Student: The target is a metallopeptidase family protein from Actinomycetes.

Target sequence: MIEVSDERFEELVELAFDQVPQQFLDHMRNVVLLIEDFNPDSPYILGLYHGVALTERTFNHGGLPDSITIYKGALQNYCNSEEQLVEQVRVTVLHEIGHYFGLGEEDLHRLGYA

Starting minibinder sequence: EEYAEREVEDPEGRAHLRFVRRPNKLSVRVEGGGVSAERLLEAILEVMGDLADREEALEMLRSALEEMRRLDATATIVFQRRSDGWRPALYIVR

Here is the predicted structure of the unmutated complex.
Amino acid sequence: MIEVSDERFEELVELAFDQVPQQFLDHMRNVVLLIEDFNPDSPYILGLYHGVALTERTFNHGGLPDSITIYKGALQNYCNSEEQLVEQVRVTVLHEIGHYFGLGEEDLHRLGYA
Amino acid sequence: EEYAEREVEDPEGRAHLRFVRRPNKLSVRVEGGGVSAERLLEAILEVMGDLADREEALEMLRSALEEMRRLDATATIVFQRRSDGWRPALYIVR
């Protein structure tokens, strides 16, 4: 377990986002990244991509944009040093961005995002 | 890295902005999202300078303000430097 301030954790997320290939960044639209402590259904989930078709949700009263949630509390519990936390935040952020682009787990493993 | 801060006010409220500027990236941390997207953009432009697409930036700012209000949270807006000016890339809500 390692603890960092909320501000430091956000910095780690920004650093991870700096490593997203530019071609992906150019095609990202209407995506929000959320930082929360824990997923309400499981304290072990590190990140979650939630994709809802915008046209379907908007038609049914404003579906939210696609979102990526990064779970600070779960990540702090999973890691034992800030060095590990930096790497795991990077992997988790890039993993969820991969889901935004429709990459499967095999693709994510091949790219080093799993 | 270069840092700046701004206090922003309009009839609806106040916001505090913290800027971290790198050659090709600008991060704007927004606390107290009671101000309009237009007022935020005006303050951001004072630090950022040029902007590739005003309406695109306003759309992201409105979305960020809505999520901040819904979640009672702060947001960081990230802009990237492009050939035609700065463009919004994403926002982070906490």
């Amino acid at each position: 377990m390692i603890e960092v301030s909320d501000e430091r954790f956000e910095e780690l997320v920004e650093l991870a986002f700096d490593q997203v290939p530019q071609q992906f960044l150019d095609h990202m639209r209407n995506v929000v990244l959320l930082i929360e402590d824990f997923n309400p259904d499981s304290p072990y989930i590190l990140g979650l991509y939630h994709g809802v078709a915008l046209t379907e949700r908007t038609f049914n009263h404003g579906g939210l944009p696609d979102s990526i949630t990064i779970y600070k509390g779960a990540l702090q519990n999973y890691c034992n040093s800030e060095e590990q936390l930096v790497e795991q935040v990077r992997v988790t952020v890039l993993h969820e961005i991969g889901h935004y682009f429709g990459l499967g787990e095999e693709d994510l493993h091949r790219l080093g995002y799993a | 890295e270069e840092y700046a801060e701004r206090e922003v006010e309009d009839p609806e409220g106040r916001a505090h902005l913290r800027f971290v500027r790198r050659p090709n990236k600008l991060s704007v941390r927004v606390e107290g999202g009671g101000v309009s997207a237009e007022r935020l953009l005006e303050a951001i432009l004072e630090v950022m300078g040029d902007l590739a697409d005003r309406e695109e930036a306003l759309e992201m700012l409105r979305s960020a303000l809505e999520e901040m209000r819904r979640l009672d949270a702060t947001a960081t807006i990230v802009f990237q430097r492009r050939s035609d000016g700065w463009r919004p890339a994403l926002y982070i809500v906490r």

All structures and binding changes here are computed predictions, not laboratory measurements.

What is the verdict on R22Y in the binder?

Tutor: Neutral, by prediction. R22, on the binder's second strand, only grazes target E14, which may be why it is dispensable here. The tyrosine variant has no reliably modelled placement, so its contacts are unknown. The starting design remains the baseline.

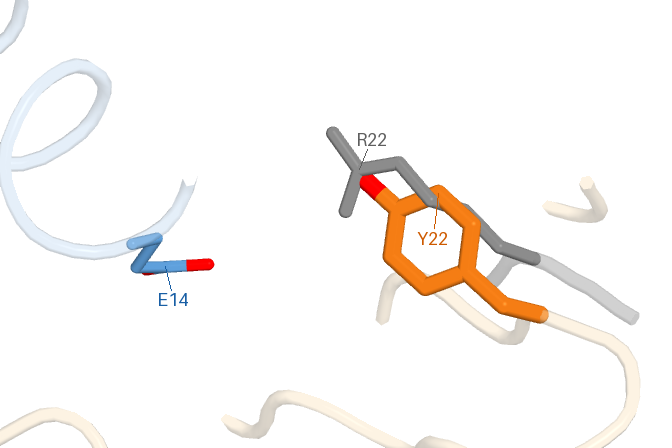
R22Y near target E14, with the old side chain gray, the new one orange and target residues blue. In every panel, a dashed line is a polar contact in that particular model; the text follows the consensus of the predictions, so the two can differ.

Student: Is R70E likely to gain or lose affinity?

Tutor: Likely neither; predicted affinity holds. This position on the binder's second helix makes no lasting contact with the target with either charge. The baseline stays.

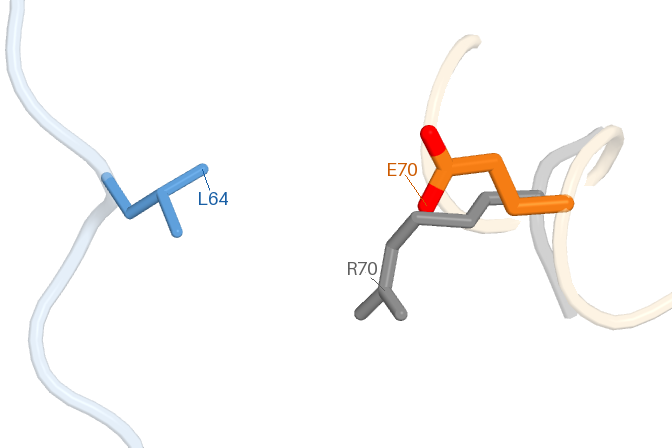
R70E, shown with target L64.

Student: Does L71V damage binding?

Tutor: It doesn't; modelled binding is stable. L71, on the same helix, brushes target L34, whereas valine makes no consistent contact. Binder V93 also loses its backbone hydrogen bond to target I35, at no evident cost. L71 is retained.

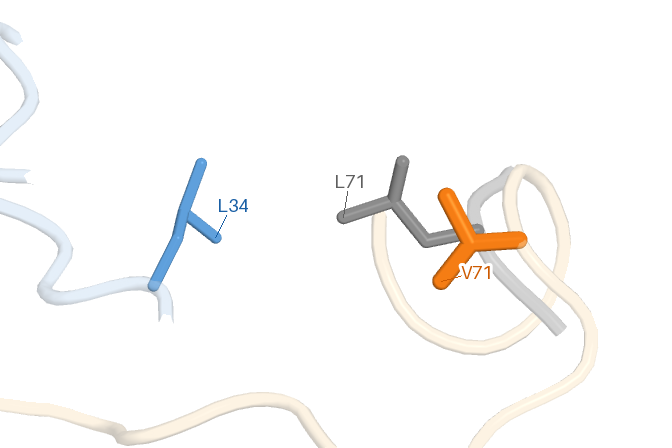
L71V beside target L34.

Student: What is the verdict on V93L?

Tutor: Beneficial, by prediction. V93 lies on the binder's fifth strand, which pairs with a target strand. Leucine preserves its backbone hydrogen bonds to target L33 and I35 and its packing against L34, and also reaches V32. The longer side chain probably covers more of that hydrophobic surface. V93L joins the baseline.

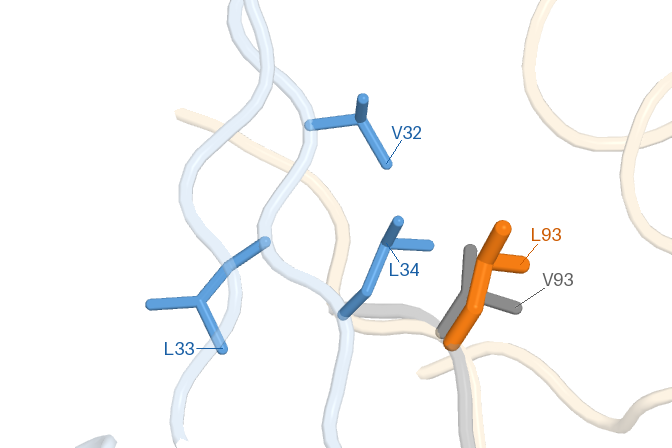
V93L with target V32, L33 and L34.

Student: Should K25Y gain or lose affinity?

Tutor: It is predicted to lose affinity. K25, on the binder's third strand, forms salt bridges with E14 and D18 on a target helix. Tyrosine rests against E14 and hydrogen-bonds to it, but forms neither bridge. A new salt bridge from binder R87 to target D26 apparently cannot compensate, and K25 stays.

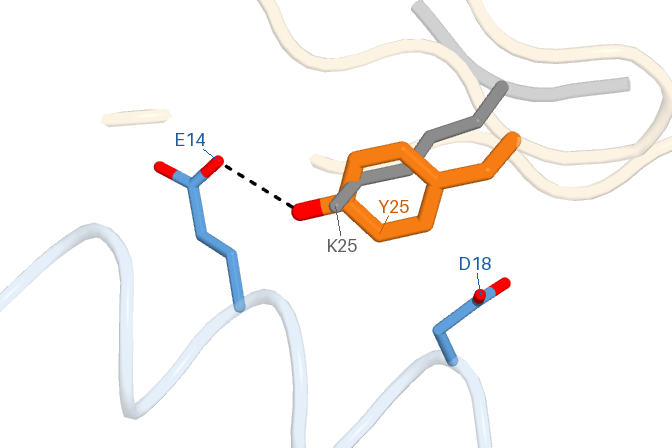
K25Y with target E14 and D18.

Student: Does I92P harm binding?

Tutor: It does; predicted binding suffers badly. Binder I92, on the fifth strand, sits against target L33 and I35, and the proline variant cannot be placed with confidence. Proline lacks a backbone amide hydrogen and fits strands poorly, so it may distort the pairing segment. I92 stays.

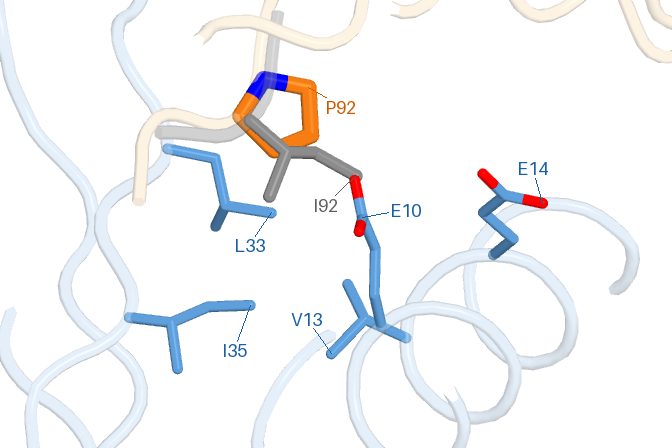
I92P with target E10, V13, E14, L33 and I35.

Student: And the verdict on I92R?

Tutor: Strongly detrimental in the prediction, so it is dropped. No dependable bound arrangement emerges. Although acidic target residues are nearby, a charged group may be poorly tolerated where isoleucine meets the nonpolar L33 and I35.

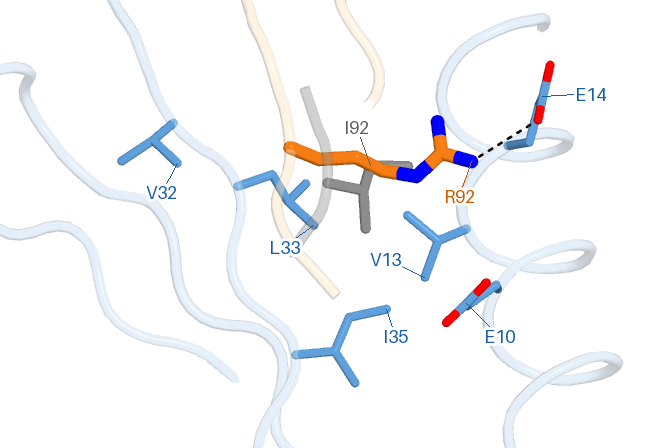
I92R with target E10, V13, E14, V32, L33 and I35.

Student: Is I92L likely to raise or lower affinity?

Tutor: It is expected to lower it. Leucine matches isoleucine in size and hydrophobicity, yet this variant's placement is uncertain too. Its different branching might fit target L33 and I35 less well, but there are no trustworthy contacts to confirm that. The baseline is unchanged.

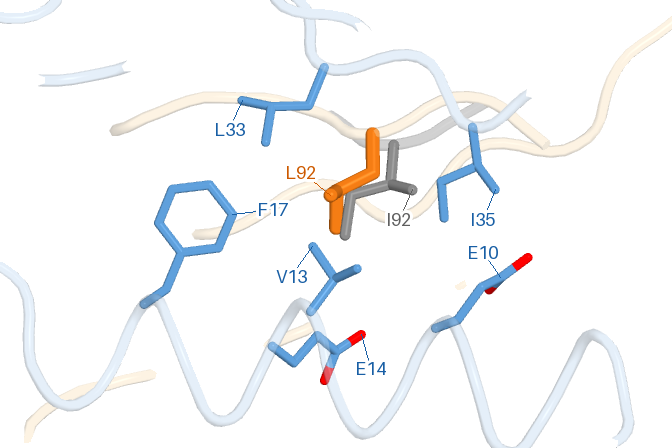
I92L with target E10, V13, E14, F17, L33 and I35.

Student: Does R82V weaken binding?

Tutor: It doesn't; computed binding is steady. From a binder loop, R82 touches target L25 and forms a salt bridge with D26. Valine gives up both, which suggests they contribute little, perhaps because water competes for the charges. With no gain, R82 stays.

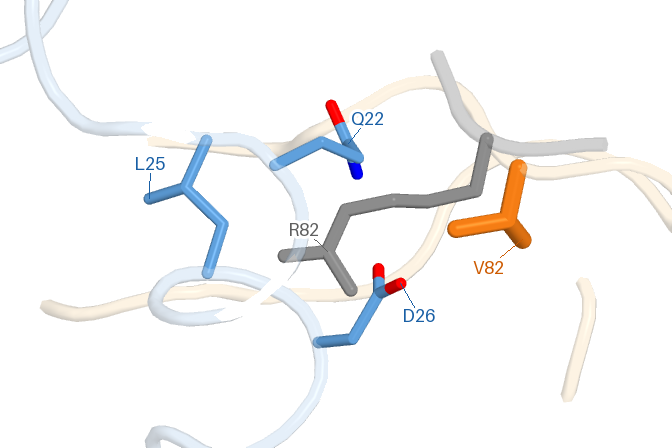
R82V with target Q22, L25 and D26.

Student: What is the verdict on Y91I?

Tutor: Beneficial, as modelled. Both residues make the fifth strand's backbone hydrogen bond to target L33. Tyrosine's packing against target V32 disappears, as does a salt bridge from binder R29 to target E10, so the contacts don't explain the gain. Isoleucine's preference for strands is one possible reason. Y91I is carried forward with V93L.

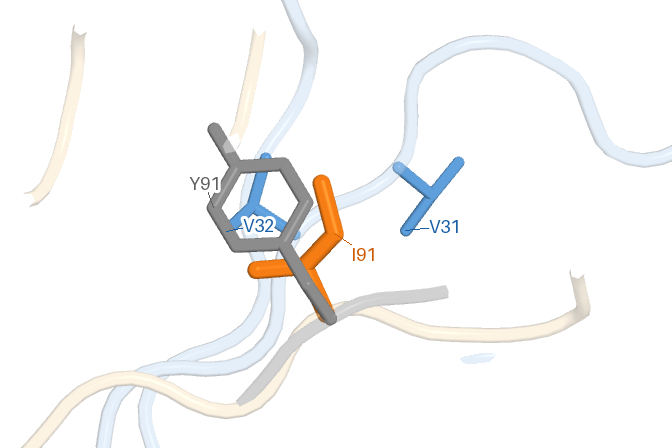
Y91I beside target V31 and V32.

Student: Would L90R gain or lose affinity?

Tutor: It is predicted to gain. L90, also on the binder's fifth strand, leans on target F17. Arginine keeps that contact, lies along target E14 and forms a salt bridge with it. Its long stem and charged tip seem to suit this mixed nonpolar and acidic patch. The gain comes even though binder S27 loses its hydrogen bond to E14, and binder K25 and A89 stop packing against target D18 and F17, respectively. L90R enters the baseline.

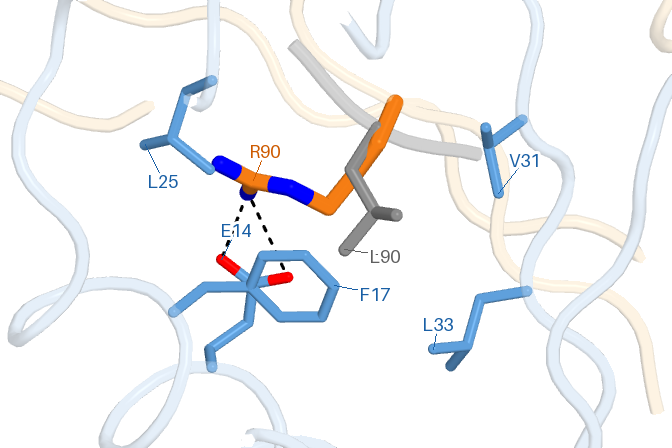
L90R with target E14, F17, L25, V31 and L33.

Student: Does R90D damage binding?

Tutor: It does; predicted binding falls sharply, and no credible complex emerges. Aspartate is probably too short to replace arginine against target F17, and its negative charge would be expected to repel E14. R90 stays.

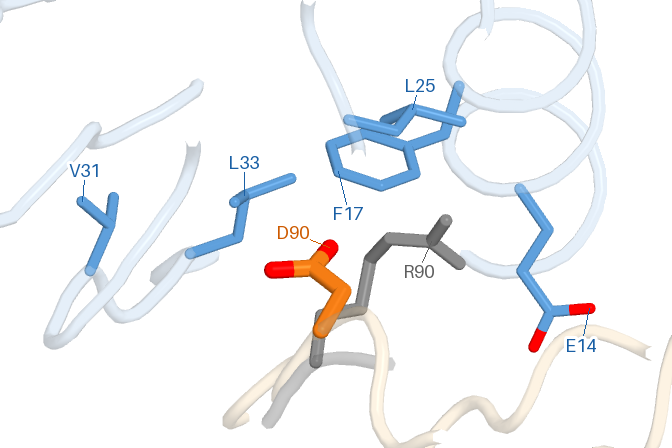
R90D with target E14, F17, L25, V31 and L33.

Student: Your verdict on I92M?

Tutor: Neutral, by prediction. In the current baseline, binder I92 contacts target E10, E14, L33 and I35; methionine trades I35 for V13. Elsewhere, binder R18 gains a salt bridge to target E7 and binder K25 settles against E14, while binder L93 loses target V32. These shifts may cancel out, and I92 is kept.

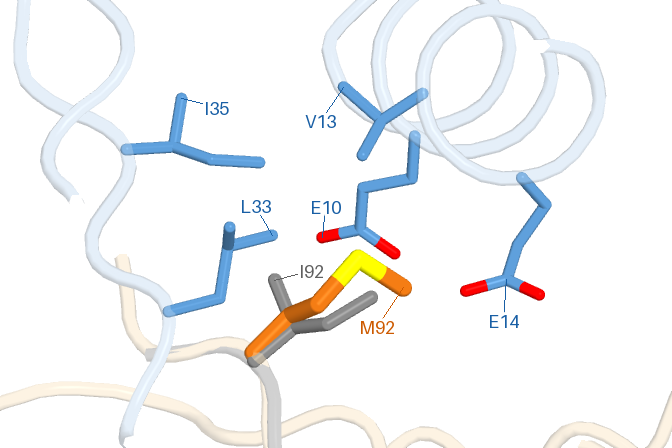
I92M with target E10, V13, E14, L33 and I35.

Student: Is R29S in the binder likely to gain or lose affinity?

Tutor: Likely neither; affinity is expected to hold. This third-strand arginine now lies against target E7 and forms a salt bridge with it, while serine makes no persistent contact. That bridge appears dispensable, and the baseline stands.

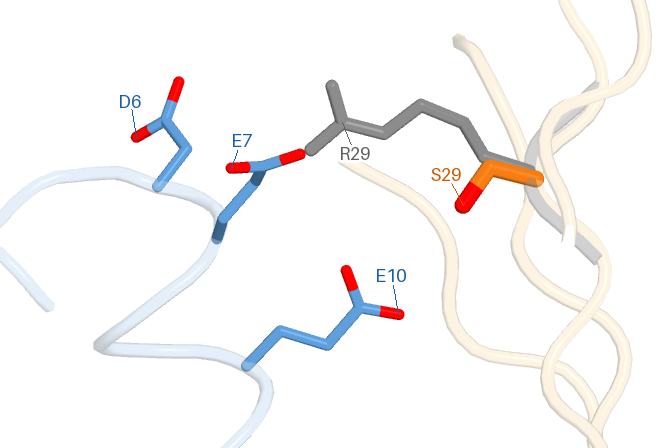
Binder R29S with target D6, E7 and E10.

Student: Does I92Y harm binding?

Tutor: It doesn't; predicted binding improves. Tyrosine retains isoleucine's contacts with target E10, E14, L33 and I35, adds V13 and hydrogen-bonds to E14. Binder R90 also comes to rest against target L33. The ring plausibly fills the space between the target's helix and strand, reaching V13 without surrendering I35 as methionine does. I92Y joins the baseline.

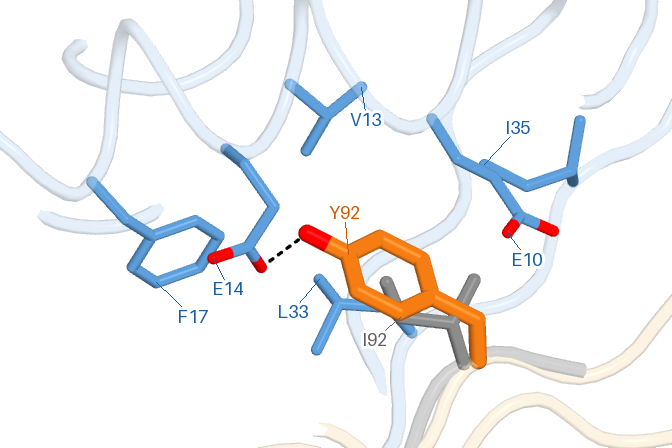
I92Y with target E10, V13, E14, F17, L33 and I35.

Student: What is the verdict on R90L?

Tutor: Strongly detrimental, as computed. Restoring leucine removes the arginine that spans target E14, F17 and L33, along with its salt bridge, and leaves the binder's placement unresolved. The loss exceeds the earlier gain from L90R, so arginine may matter more alongside Y92. R90 stays.

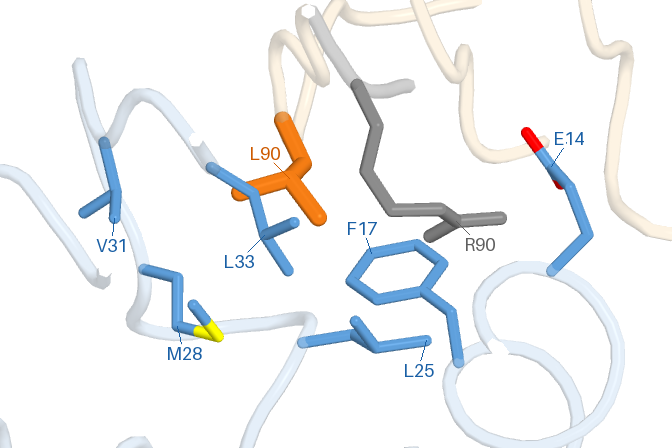
R90L with target E14, F17, L25, M28, V31 and L33.

Student: Should R90I gain or lose affinity?

Tutor: It is predicted to lose a great deal. Isoleucine still meets target F17 and L33, but not E14. The binder shifts, and its R22 and R29 lose salt bridges to target E11 and E7, respectively, although binder E1 does move away from the like-charged E11. Hydrophobic contact alone seems insufficient here, and the baseline keeps arginine.

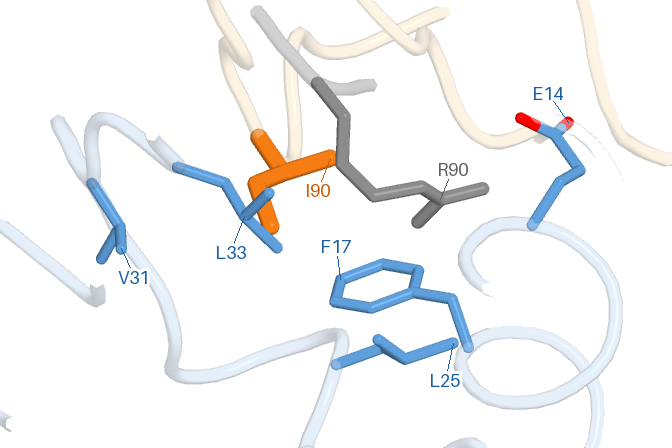
R90I with target E14, F17, L25, V31 and L33.

Student: Does K25W damage binding?

Tutor: It does; modelled binding suffers greatly. Tryptophan lies against target E14 but forfeits lysine's salt bridges to E14 and D18. Binder N24 picks up a hydrogen bond to D18, while binder L93 loses its backbone bond to target I35. As with tyrosine, the missing charge is a likely cause, perhaps compounded by bulk. K25 stays.

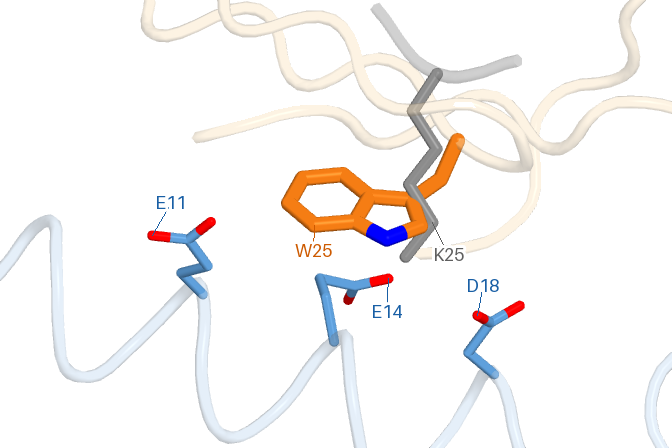
K25W with target E11, E14 and D18.

Student: Which variant ranks best overall?

Tutor: L90R+Y91I+I92Y+L93's replacement V93L, all on the fifth strand. It is predicted to bind far better than the starting design, with a confidently modelled interface.

Its sequence: EEYAEREVEDPEGRAHLRFVRRPNKLSVRVEGGGVSAERLLEAILEVMGDLADREEALEMLRSALEEMRRLDATATIVFQRRSDGWRPARIYLR

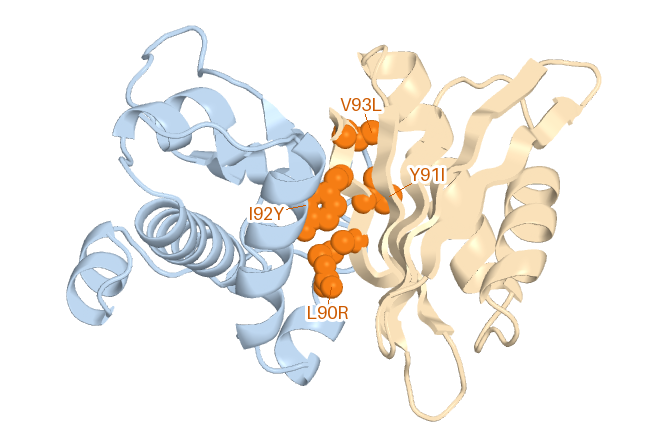
The whole final complex, with the target pale blue, the binder pale orange and side chains that differ from the start as orange spheres.

Student: What does this target want from a binder?

Tutor: The predictions favor a binder strand whose backbone pairs with target L33 and I35. On one face, they prefer aliphatic side chains: isoleucine at binder position 91, and leucine at 93 to cover target V32 and L34. The other face also meets the target's acidic helix, and does best with long side chains that combine packing with a polar tip. Arginine at 90 covers target F17 and L33, tyrosine at 92 covers target V13, L33 and I35, and both bond to E14. Lysine at binder position 25 adds positive charge beside target E14 and D18.

The replacements to avoid, by prediction, are tyrosine or tryptophan at binder position 25, acidic or purely aliphatic residues at 90, and proline, arginine or even leucine at 92. Binder positions 22, 29, 70, 71 and 82 each tolerate the one replacement tried, so the charges most worth keeping appear to be those around target E14.